Antibody Fv variants against a gamma-glutamylcyclotransferase family protein

A loop tyrosine, set between a cluster of glutamates and a nonpolar helical patch, is the most distinctive residue of this site on a gamma-glutamylcyclotransferase family protein from the Terrabacteria group. The structures and binding effects below are all computed, so treat them as plausible estimates that no experiment has checked.

Target sequence: MERVFVYGTLKRGERNHALVAGRVQRVVPGYAEGFALYHLPAGGERPYAYPAMVRGEGRVYGEVLFLPGEALPLLDALEEEGEEYRRERILVHTEEGPMEAWAYLYLRDLGEALPLPKGVWPP

Starting Fv: VH: QVQLVQSGAEVKKPGASVKVSCKASGYISYSDFINWVRQAPGQGLEWMGDILFKYGIAQYDKKFQGRVTMTRDTSISTAYMELSRLRSDDTAVYYCARSVMKRGAFDGMDVWGQGTTVTVSS VL: DIQMTQSPSFLSASVGDRVTITCRASQGIASILAWYQQKPEKAPKRLIYAASTLQSGVPSRFSGSGSGTEFTLTISSLQPEDFATYYCQQVYSLSPTFGQGTKLEIK

Predicted starting complex, target first:
């Protein structure tokens, strides 16, 4: 059983959640400290808007998805792991206490990305 | 350069099952999906579902949920679609087609198999 | 599910004519739409992706435009080989859907 902290299009009610919804066993709200969140608007090569989380000052809110390990390759394909995002283990604070989870950290230049200082996507 | 070659025509009775194969030649990446699309005589195209080829992760259109199974065998680069409890209105040409996922989106289906005719008659 | 509605369903035209086929989505799909040509007893062939990007090897008389909910396929000067059925398809969602098709016949 793997834990994945999602803060963007994979959250419940967001466009890409359907990719894994049939494999998700639990969803627990939470947040990660020591990260900054940005909004990447649609346009250019981006077909829709999505967020970027990077290490930095701040707090990012999201959800921990509990998934079988065989679902990770699908998430890696979605996030273009190794090119656009890197999958890393992070600490997530939840009502059930702190837990370690995978998260996708943005690898590319932020350019004109819009800061989200409240740590909540969408803006 | 990927090519998709499908198994031959099938004639089935109502209540039976059919399993159509789709052999890929060329490279298949971690983001390649094999889709199954059918077309009844004189009708349009109907998406049935897809499978992420390397990892065997499938999803199905709700119309076919419970009757369709999509699988693959990576050792022979072949995808399969099995449709059970066949009815006369399942008579159609069944196509496999490749799509490539980028950010959860696709550019459509760039490579198609030749089609497999399945006839369901009593 | 996102519904795709094509118009017209049937079109009769002459060689050399300019024709336009429209596709409407039931909700916004940005520019994440493909167009296909299908000739009788053949598999569909992708003509256009990302609403306006021409597939390699497709003649320049084909063009696509639109975003959001309204999309157009245009053939600027029909050739004899263009008489076929044309389909749009949204590929924005993980459950892609096709339009019902537009049959283009010779007048």
């Amino acid at each position: 059983m793997e834990r994945v902290f999602v803060y963007g299009t994979l959250k419940r009610g967001e466009r890409n959640h359907a990719l894994v919804a049939g494999r998700v066993q639990r969803v627990v709200p939470g947040y990660a400290e020591g990260f900054a969140l940005y909004h990447l608007p649609a346009g250019g090569e981006r077909p829709y808007a999505y967020p970027a989380m990077v290490r930095g000052e701040g707090r990012v809110y999201g959800e921990v998805l509990f998934l079988p390990g065989e679902a990770l390759p699908l998430l890696d394909a979605l996030e273009e792991e190794g090119e656009e995002y890197r999958r890393e283990r992070i600490l997530v604070h939840t009502e059930e206490g702190p837990m370690e989870a995978w998260a996708y950290l943005y690898l590319r230049d932020l350019g004109e990305a819009l800061p989200l200082p409240k740590g909540v996507w969408p803006p | 350069q990927v090519q998709l070659v499908q198994s031959g025509a099938e004639v089935k009775k109502p209540g039976a099952s059919v399993k159509v194969s789709c052999k890929a030649s060329g490279y298949i990446s971690y983001s390649d999906f094999i889709n199954w699309v059918r077309q009844a005589p004189g009708q349009g195209l109907e998406w049935m579902g897809d499978i992420l080829f390397k990892y065997g992760i499938a999803q199905y259109d709700k119309k076919f949920q419970g009757r369709v199974t999509m699988t693959r065998d990576t050792s022979i680069s072949t995808a399969y679609m099995e449709l059970s409890r066949l009815r006369s209105d399942d008579t159609a040409v069944y196509y496999c087609a490749r799509s490539v996922m980028k950010r959860g989106a696709f550019d459509g289906m760039d490579v198609w198999g030749q089609g497999t005719t399945v006839t369901v008659s009593s | 599910d996102i519904q795709m509605t094509q118009s017209p369903s049937f079109l009769s035209a002459s060689v050399g004519d300019r024709v336009t086929i429209t596709c409407r989505a039931s909700q916004g799909i940005a520019s994440i739409l493909a167009w296909y040509q299908q000739k009788p007893e053949k598999a569909p062939k992708r003509l256009i992706y990302a609403a306006s990007t021409l597939q390699s090897g497709v003649p320049s008389r084909f063009s696509g435009s639109g975003s959001g909910t309204e999309f157009t396929l245009t053939i600027s000067s029909l050739q004899p080989e263009d008489f076929a059925t044309y389909y749009c398809q949204q590929v924005y969602s993980l459950s892609p859907t096709f339009g019902q098709g537009t049959k283009l016949e010779i007048k």

Antibody residues carry a VH or VL label and are numbered sequentially along each chain, not by an antibody scheme. In the starting model, CDR-H3 reaches target Tyr48 and the glutamates, CDR-H1 and CDR-H2 lie along the target helix bearing Pro73, Leu74 and Ala77, and CDR-L3 covers target Arg15, Ala18 and Leu19. Each variant is built from the best design so far and compared with it.

1. VH F106L in CDR-H3 comes with VL S52R in CDR-L2, and neither original residue has a steady contact with the target. The pair is predicted to be damaging. The Fv no longer settles into a reliable position, which the contacts don't explain. The phenylalanine may support its loop, but either swap could be responsible.

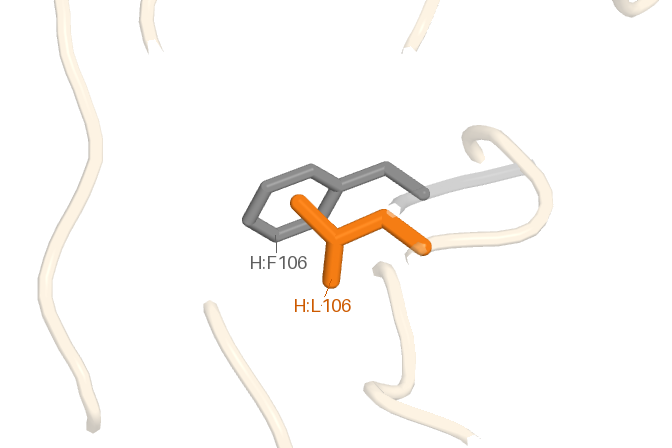
VH F106L, with the old side chain in gray and the new one in orange; target residues, blue in close-ups, are too distant to be drawn here. Only one of the repeated predictions is pictured each time, with dashes for its possible hydrogen bonds; the text follows the consensus of the predictions, so the two can differ.

2. VH G104Y puts an aromatic ring on a CDR-H3 glycine that only grazes target Arg15, Asn16, Tyr48 and Leu78. This is predicted to be damaging, and no dependable complex emerges. A broad, rigid ring may be hard to fit among those neighbors.

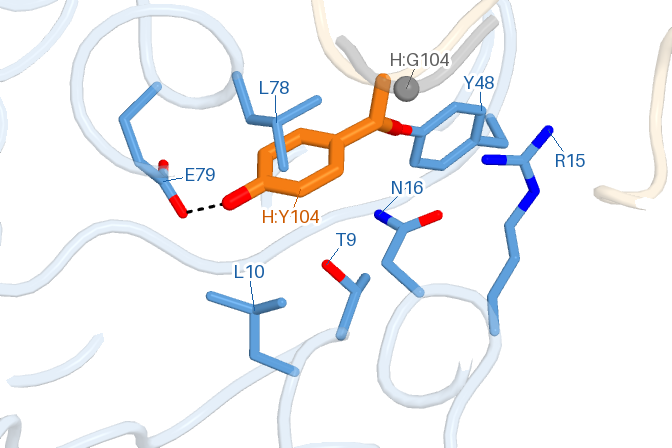
VH G104Y among target Arg15, Asn16, Tyr48, Leu78 and Glu79.

3. VH R103M is paired with VL Y92H. VH Arg103 forms salt bridges with target Glu79 and Glu84, lies against Tyr48 and Tyr50, and has backbone-mediated hydrogen bonds with Tyr48 and Leu78. VL Tyr92 rests on target Arg15. Together the swaps are predicted to be damaging, leaving the binding geometry uncertain. Losing a positive charge beside the glutamates is a plausible cause, though the smaller VL ring may contribute.

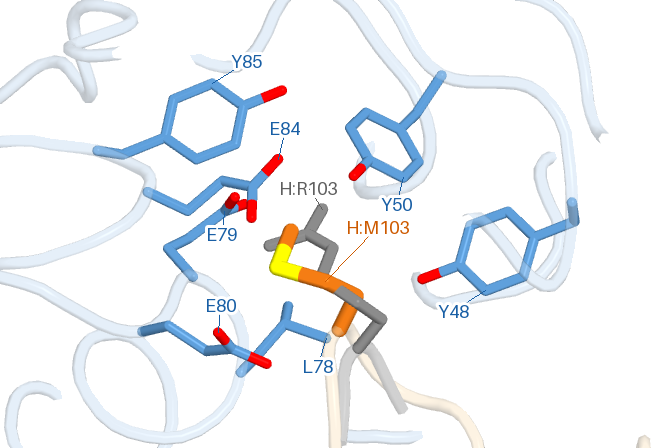
VH R103M with target Tyr48, Tyr50, Glu79 and Glu84.

4. VL L94M changes the CDR-L3 leucine that sits against target Ala18 and Leu19. The swap is predicted to be tolerated, with no real gain, so leucine stays. Methionine covers the same residues, suggesting that a similarly sized nonpolar side chain does the same job.

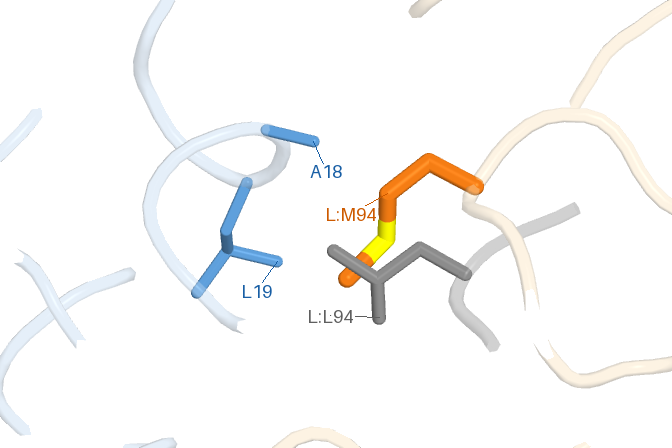
VL L94M beside target Ala18 and Leu19.

5. VL I32V shortens a CDR-L1 isoleucine that has no consistent target contact in this design. The prediction is that the swap is damaging. The Fv cannot be placed with confidence, and the contacts offer no explanation for such sensitivity to one carbon.

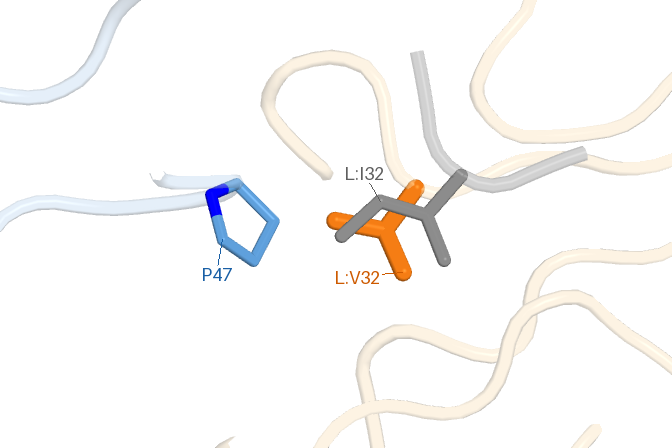
VL I32V near target Pro47.

6. VH G104L gives a branched, nonpolar side chain to the glycine that brushes target Arg15, Asn16, Tyr48 and Leu78. Leucine is predicted to be damaging, and the starting design remains the best so far. With no trustworthy complex to inspect, one can only infer that its shape or lack of polarity suits this partly polar spot poorly.

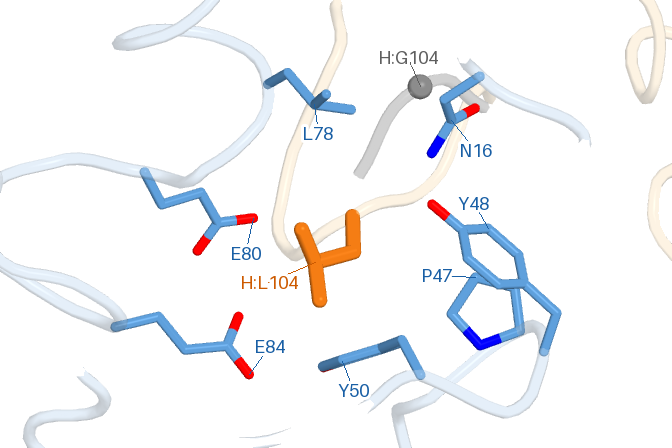
VH G104L laid onto the earlier design's pose, with target Asn16, Tyr48, Tyr50, Leu78 and Glu84.

7. VL L94F replaces the leucine on target Ala18 and Leu19 with an aromatic residue. It is predicted to be advantageous and is carried forward. Phenylalanine keeps both partners, and its broader face probably covers this nonpolar piece of helix more fully than leucine or methionine does.

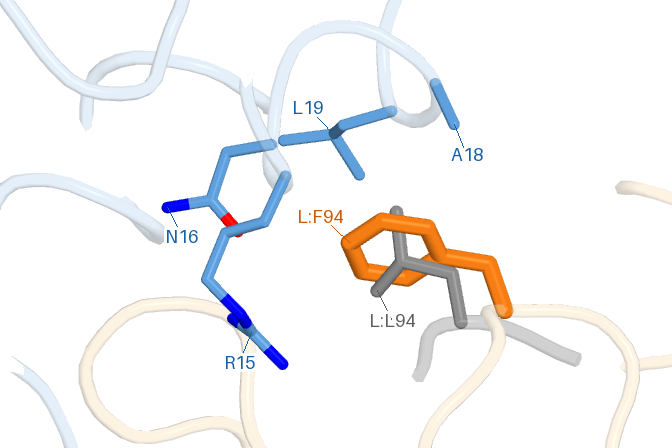
VL L94F with target Arg15, Asn16, Ala18 and Leu19.

8. VH Y55I and VH R103V alter the CDR-H2 tyrosine resting on target Pro73 and the CDR-H3 arginine paired with target Glu79 and Glu84. This combination is predicted to be damaging. VH Ile55 still meets Pro73, while VH Val103 touches target Tyr50 and Glu80 and hydrogen bonds through its backbone to Tyr48 and Glu80. Elsewhere, VH Ala105 gains target Pro47 and Tyr48, and VH Ile57 loses Pro73. The missing salt bridges are the likeliest cost, although the swaps are not tested separately.

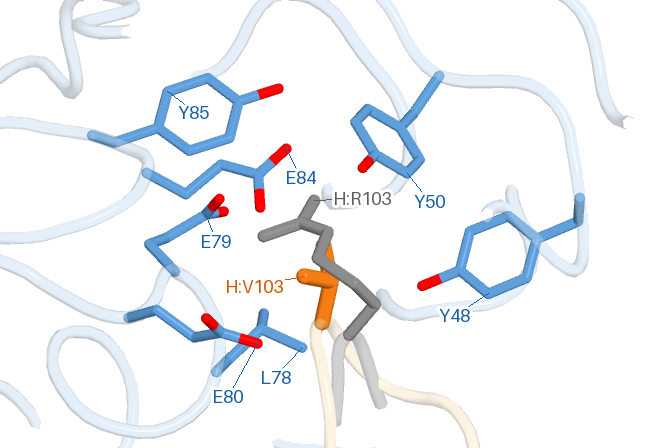
VH R103V with target Tyr48, Tyr50, Glu79, Glu80 and Glu84.

9. VH S31R places a long, positive side chain in CDR-H1, where serine makes no lasting target contact. The swap is predicted to be strongly advantageous and joins the best design so far. VH Arg31 lies against target Ala77 and Glu80 and forms salt bridges with Glu80 and Glu83, so it probably helps by reaching acids that serine cannot. Meanwhile, VH Tyr30 gains a hydrogen bond to the backbone of target Glu81, and VH Leu52 meets target Pro73. VH Arg103 gives up its packing against target Tyr48 and Tyr50 and its bond to Leu78, and pairs with Glu45.

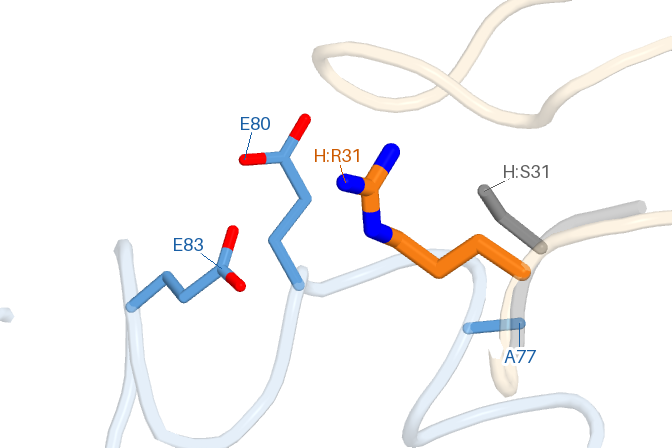
VH S31R with target Ala77, Glu80 and Glu83.

10. VH F33G removes a CDR-H1 ring that now rests on target Leu74. The result is predicted to be severely damaging, with no reliable docking arrangement. Glycine probably leaves a gap in the nonpolar contact and may also loosen the loop.

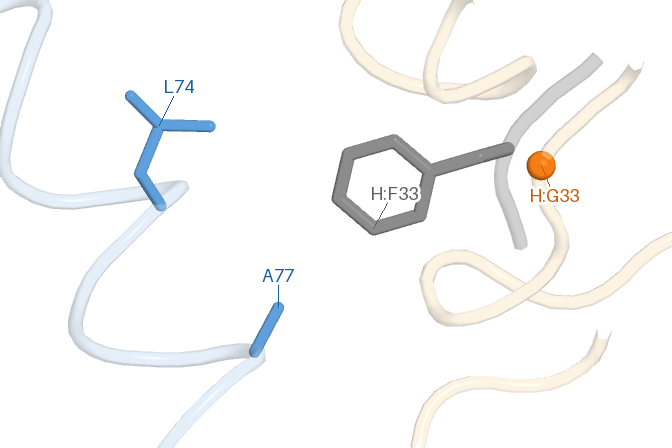
VH F33G beside target Leu74 and Ala77.

11. VH M101I puts a branched side chain in place of the CDR-H3 methionine on target Ala77 and Leu78. Predicted binding is about unchanged, so the swap is tolerated but not kept. Isoleucine holds the same partners, though the backbone of VH Gly104 loses its hydrogen bonds to target Arg15 and Leu78. Either nonpolar shape seems adequate here.

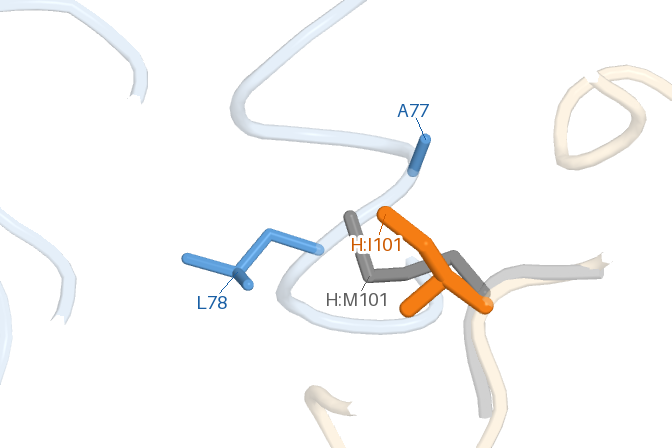
VH M101I beside target Ala77 and Leu78.

12. VH K102H changes a CDR-H3 lysine that by now only skims target Glu80, and VL I32P changes an isoleucine that now leans on target Pro47. The variant is predicted to be damaging. VH His102 hydrogen bonds to Glu80, but VL Pro32 has no stable contact, and VH Arg103 leaves target Glu45 for Tyr48, Tyr50 and Leu78. Lost packing, a proline-constrained loop or reduced positive charge could each contribute.

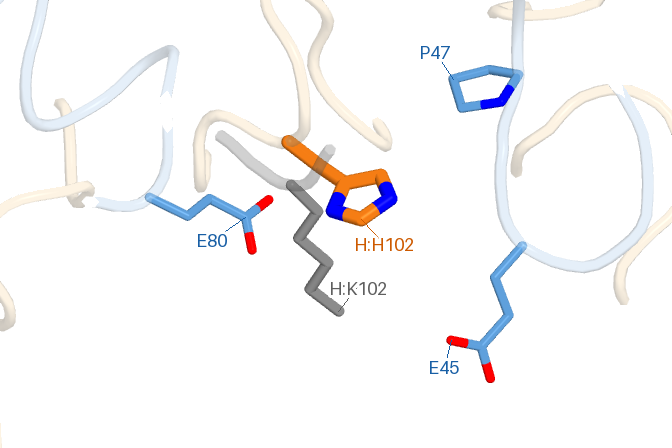
VH K102H with target Glu45, Pro47 and Glu80.

13. VL F94N exchanges the ring covering target Asn16, Ala18 and Leu19 for a small amide. Asparagine is predicted to be damaging. It makes only glancing contact with Ala18 and Leu19, and VH Arg103 shifts as in the previous variant. Taken with leucine, methionine and phenylalanine, this suggests that the position rewards nonpolar surface.

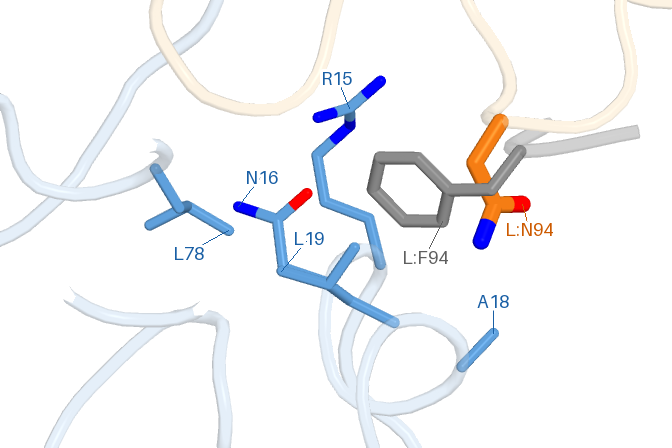
VL F94N with target Asn16, Ala18 and Leu19.

14. VH Y30K replaces the CDR-H1 tyrosine that lies across target Asp76, Ala77 and Glu80 and hydrogen bonds to the Glu81 backbone. This swap is predicted to be damaging. Lysine hardly reaches Ala77 and Glu81, and VH Arg103 trades target Glu45 for Glu79. Even beside an acidic surface, added positive charge apparently cannot make up for a well-seated ring and its hydrogen bond.

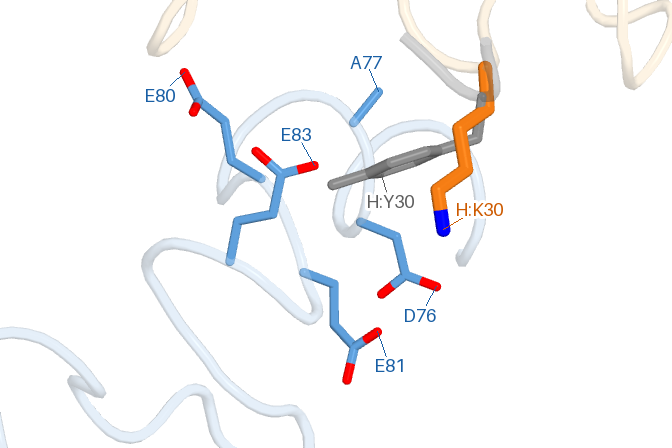
VH Y30K with target Asp76, Ala77, Glu80 and Glu81.

15. VH G104K and VH D107Y are both in CDR-H3. At this stage the glycine backbone hydrogen bonds to target Arg15, Tyr48 and Leu78, while the aspartate has no regular partner on the target. The pair is predicted to be advantageous, and both swaps are kept. VH Lys104 retains the bond to Tyr48, runs along target Tyr48, Tyr50, Leu78 and Tyr85, and forms a salt bridge with Glu79. VH Tyr107 just brushes target Glu45 and Pro47, and VL Ile32 gains contact with Tyr48. A slim, flexible chain with a charged tip may fit where tyrosine and leucine do not, though those were tried in an earlier background. Removing the aspartate's negative charge could also help, so neither swap gets sole credit.

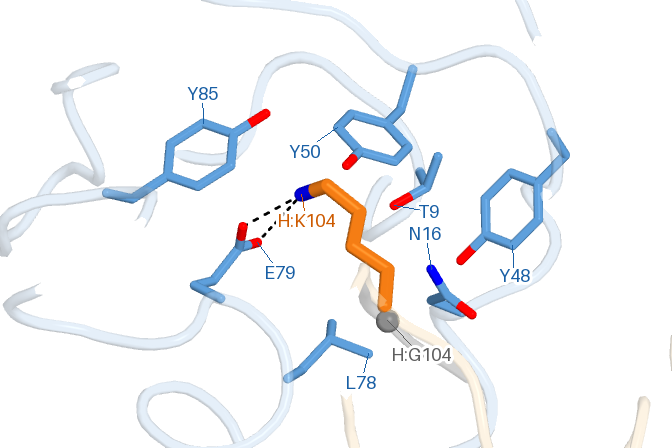
VH G104K among target Tyr48, Tyr50, Leu78, Glu79 and Tyr85.

16. VH Y55W enlarges the CDR-H2 ring on target Pro73. Tryptophan is predicted to be tolerated, with essentially no change, and tyrosine stays. The larger ring touches the same proline, which presumably has little more surface to offer.

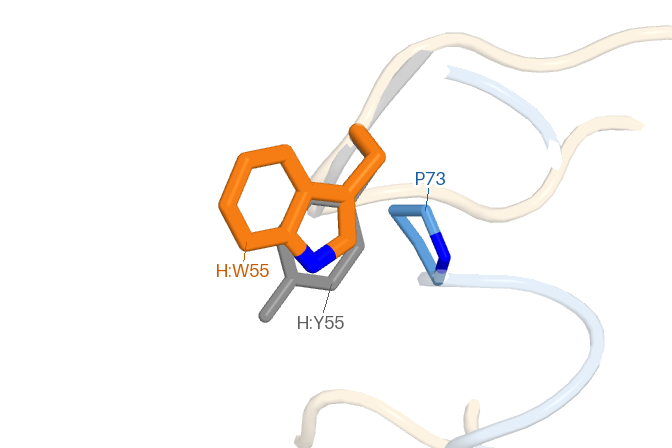
VH Y55W beside target Pro73.

17. VH Y107F takes the hydroxyl off the tyrosine at the fringe of target Glu45 and Pro47. The swap is predicted to be neutral and is not carried forward. Both VH Phe107 and VL Ile32 settle against Pro47, while VH Tyr30 loses its contact with target Glu80 and VH Ala58 its backbone bond to target Arg23. The hydroxyl appears dispensable, and these gains and losses may cancel.

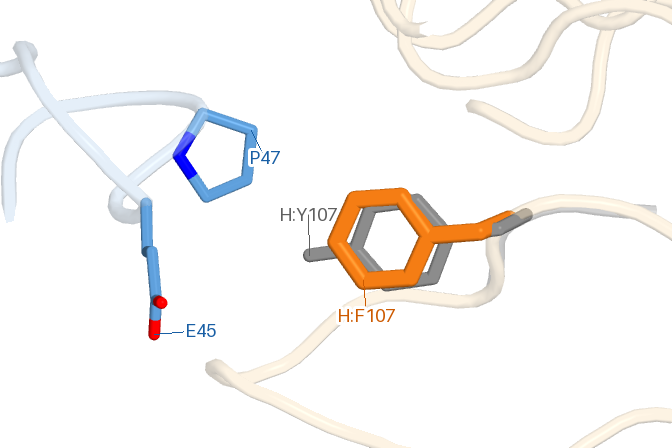
VH Y107F beside target Glu45 and Pro47.

The best design overall is variant 15, which carries VH S31R, G104K and D107Y together with VL L94F. It is predicted to bind far better than the start, and its interface is modelled with confidence.

Final Fv: VH: QVQLVQSGAEVKKPGASVKVSCKASGYISYRDFINWVRQAPGQGLEWMGDILFKYGIAQYDKKFQGRVTMTRDTSISTAYMELSRLRSDDTAVYYCARSVMKRKAFYGMDVWGQGTTVTVSS VL: DIQMTQSPSFLSASVGDRVTITCRASQGIASILAWYQQKPEKAPKRLIYAASTLQSGVPSRFSGSGSGTEFTLTISSLQPEDFATYYCQQVYSFSPTFGQGTKLEIK

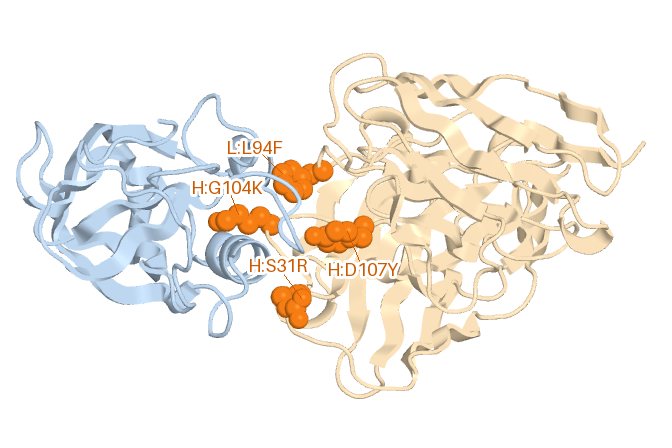
The whole final complex, with the target in pale blue, the Fv in pale orange and the side chains that differ from the start as orange spheres.

Around the target's glutamates, the predictions favor long, positive side chains that also pack along the surface. VH Arg103 pairs with target Glu45 and Glu84, despite lying near the like charge of target Arg108, and VH Lys104 reaches past the target tyrosines to Glu79. Arginine at VH 31 gives the largest predicted gain, although in the final model it rests on target Ala77 and Glu80 without its earlier salt bridges.

On the target helices, the predictions favor aromatic and nonpolar cover. VH Tyr30, Phe33, Leu52, Tyr55, Ile57 and Met101 line the target stretch from Pro73 to Leu78, and phenylalanine is the best residue tried at VL 94 for target Ala18 and Leu19. VL Ile32 and Tyr92 complete the interface at target Tyr48 and Arg15. Similar side chains are tolerated at VH 55, 101 and 107.

The predictions argue against removing the ring at VH 33 above all, and also against lysine at VH 30, tyrosine or leucine at VH 104, a small polar residue at VL 94 and shortening VL Ile32. Replacing VH Arg103 with an uncharged residue also looks unfavorable, though that evidence comes only from paired swaps.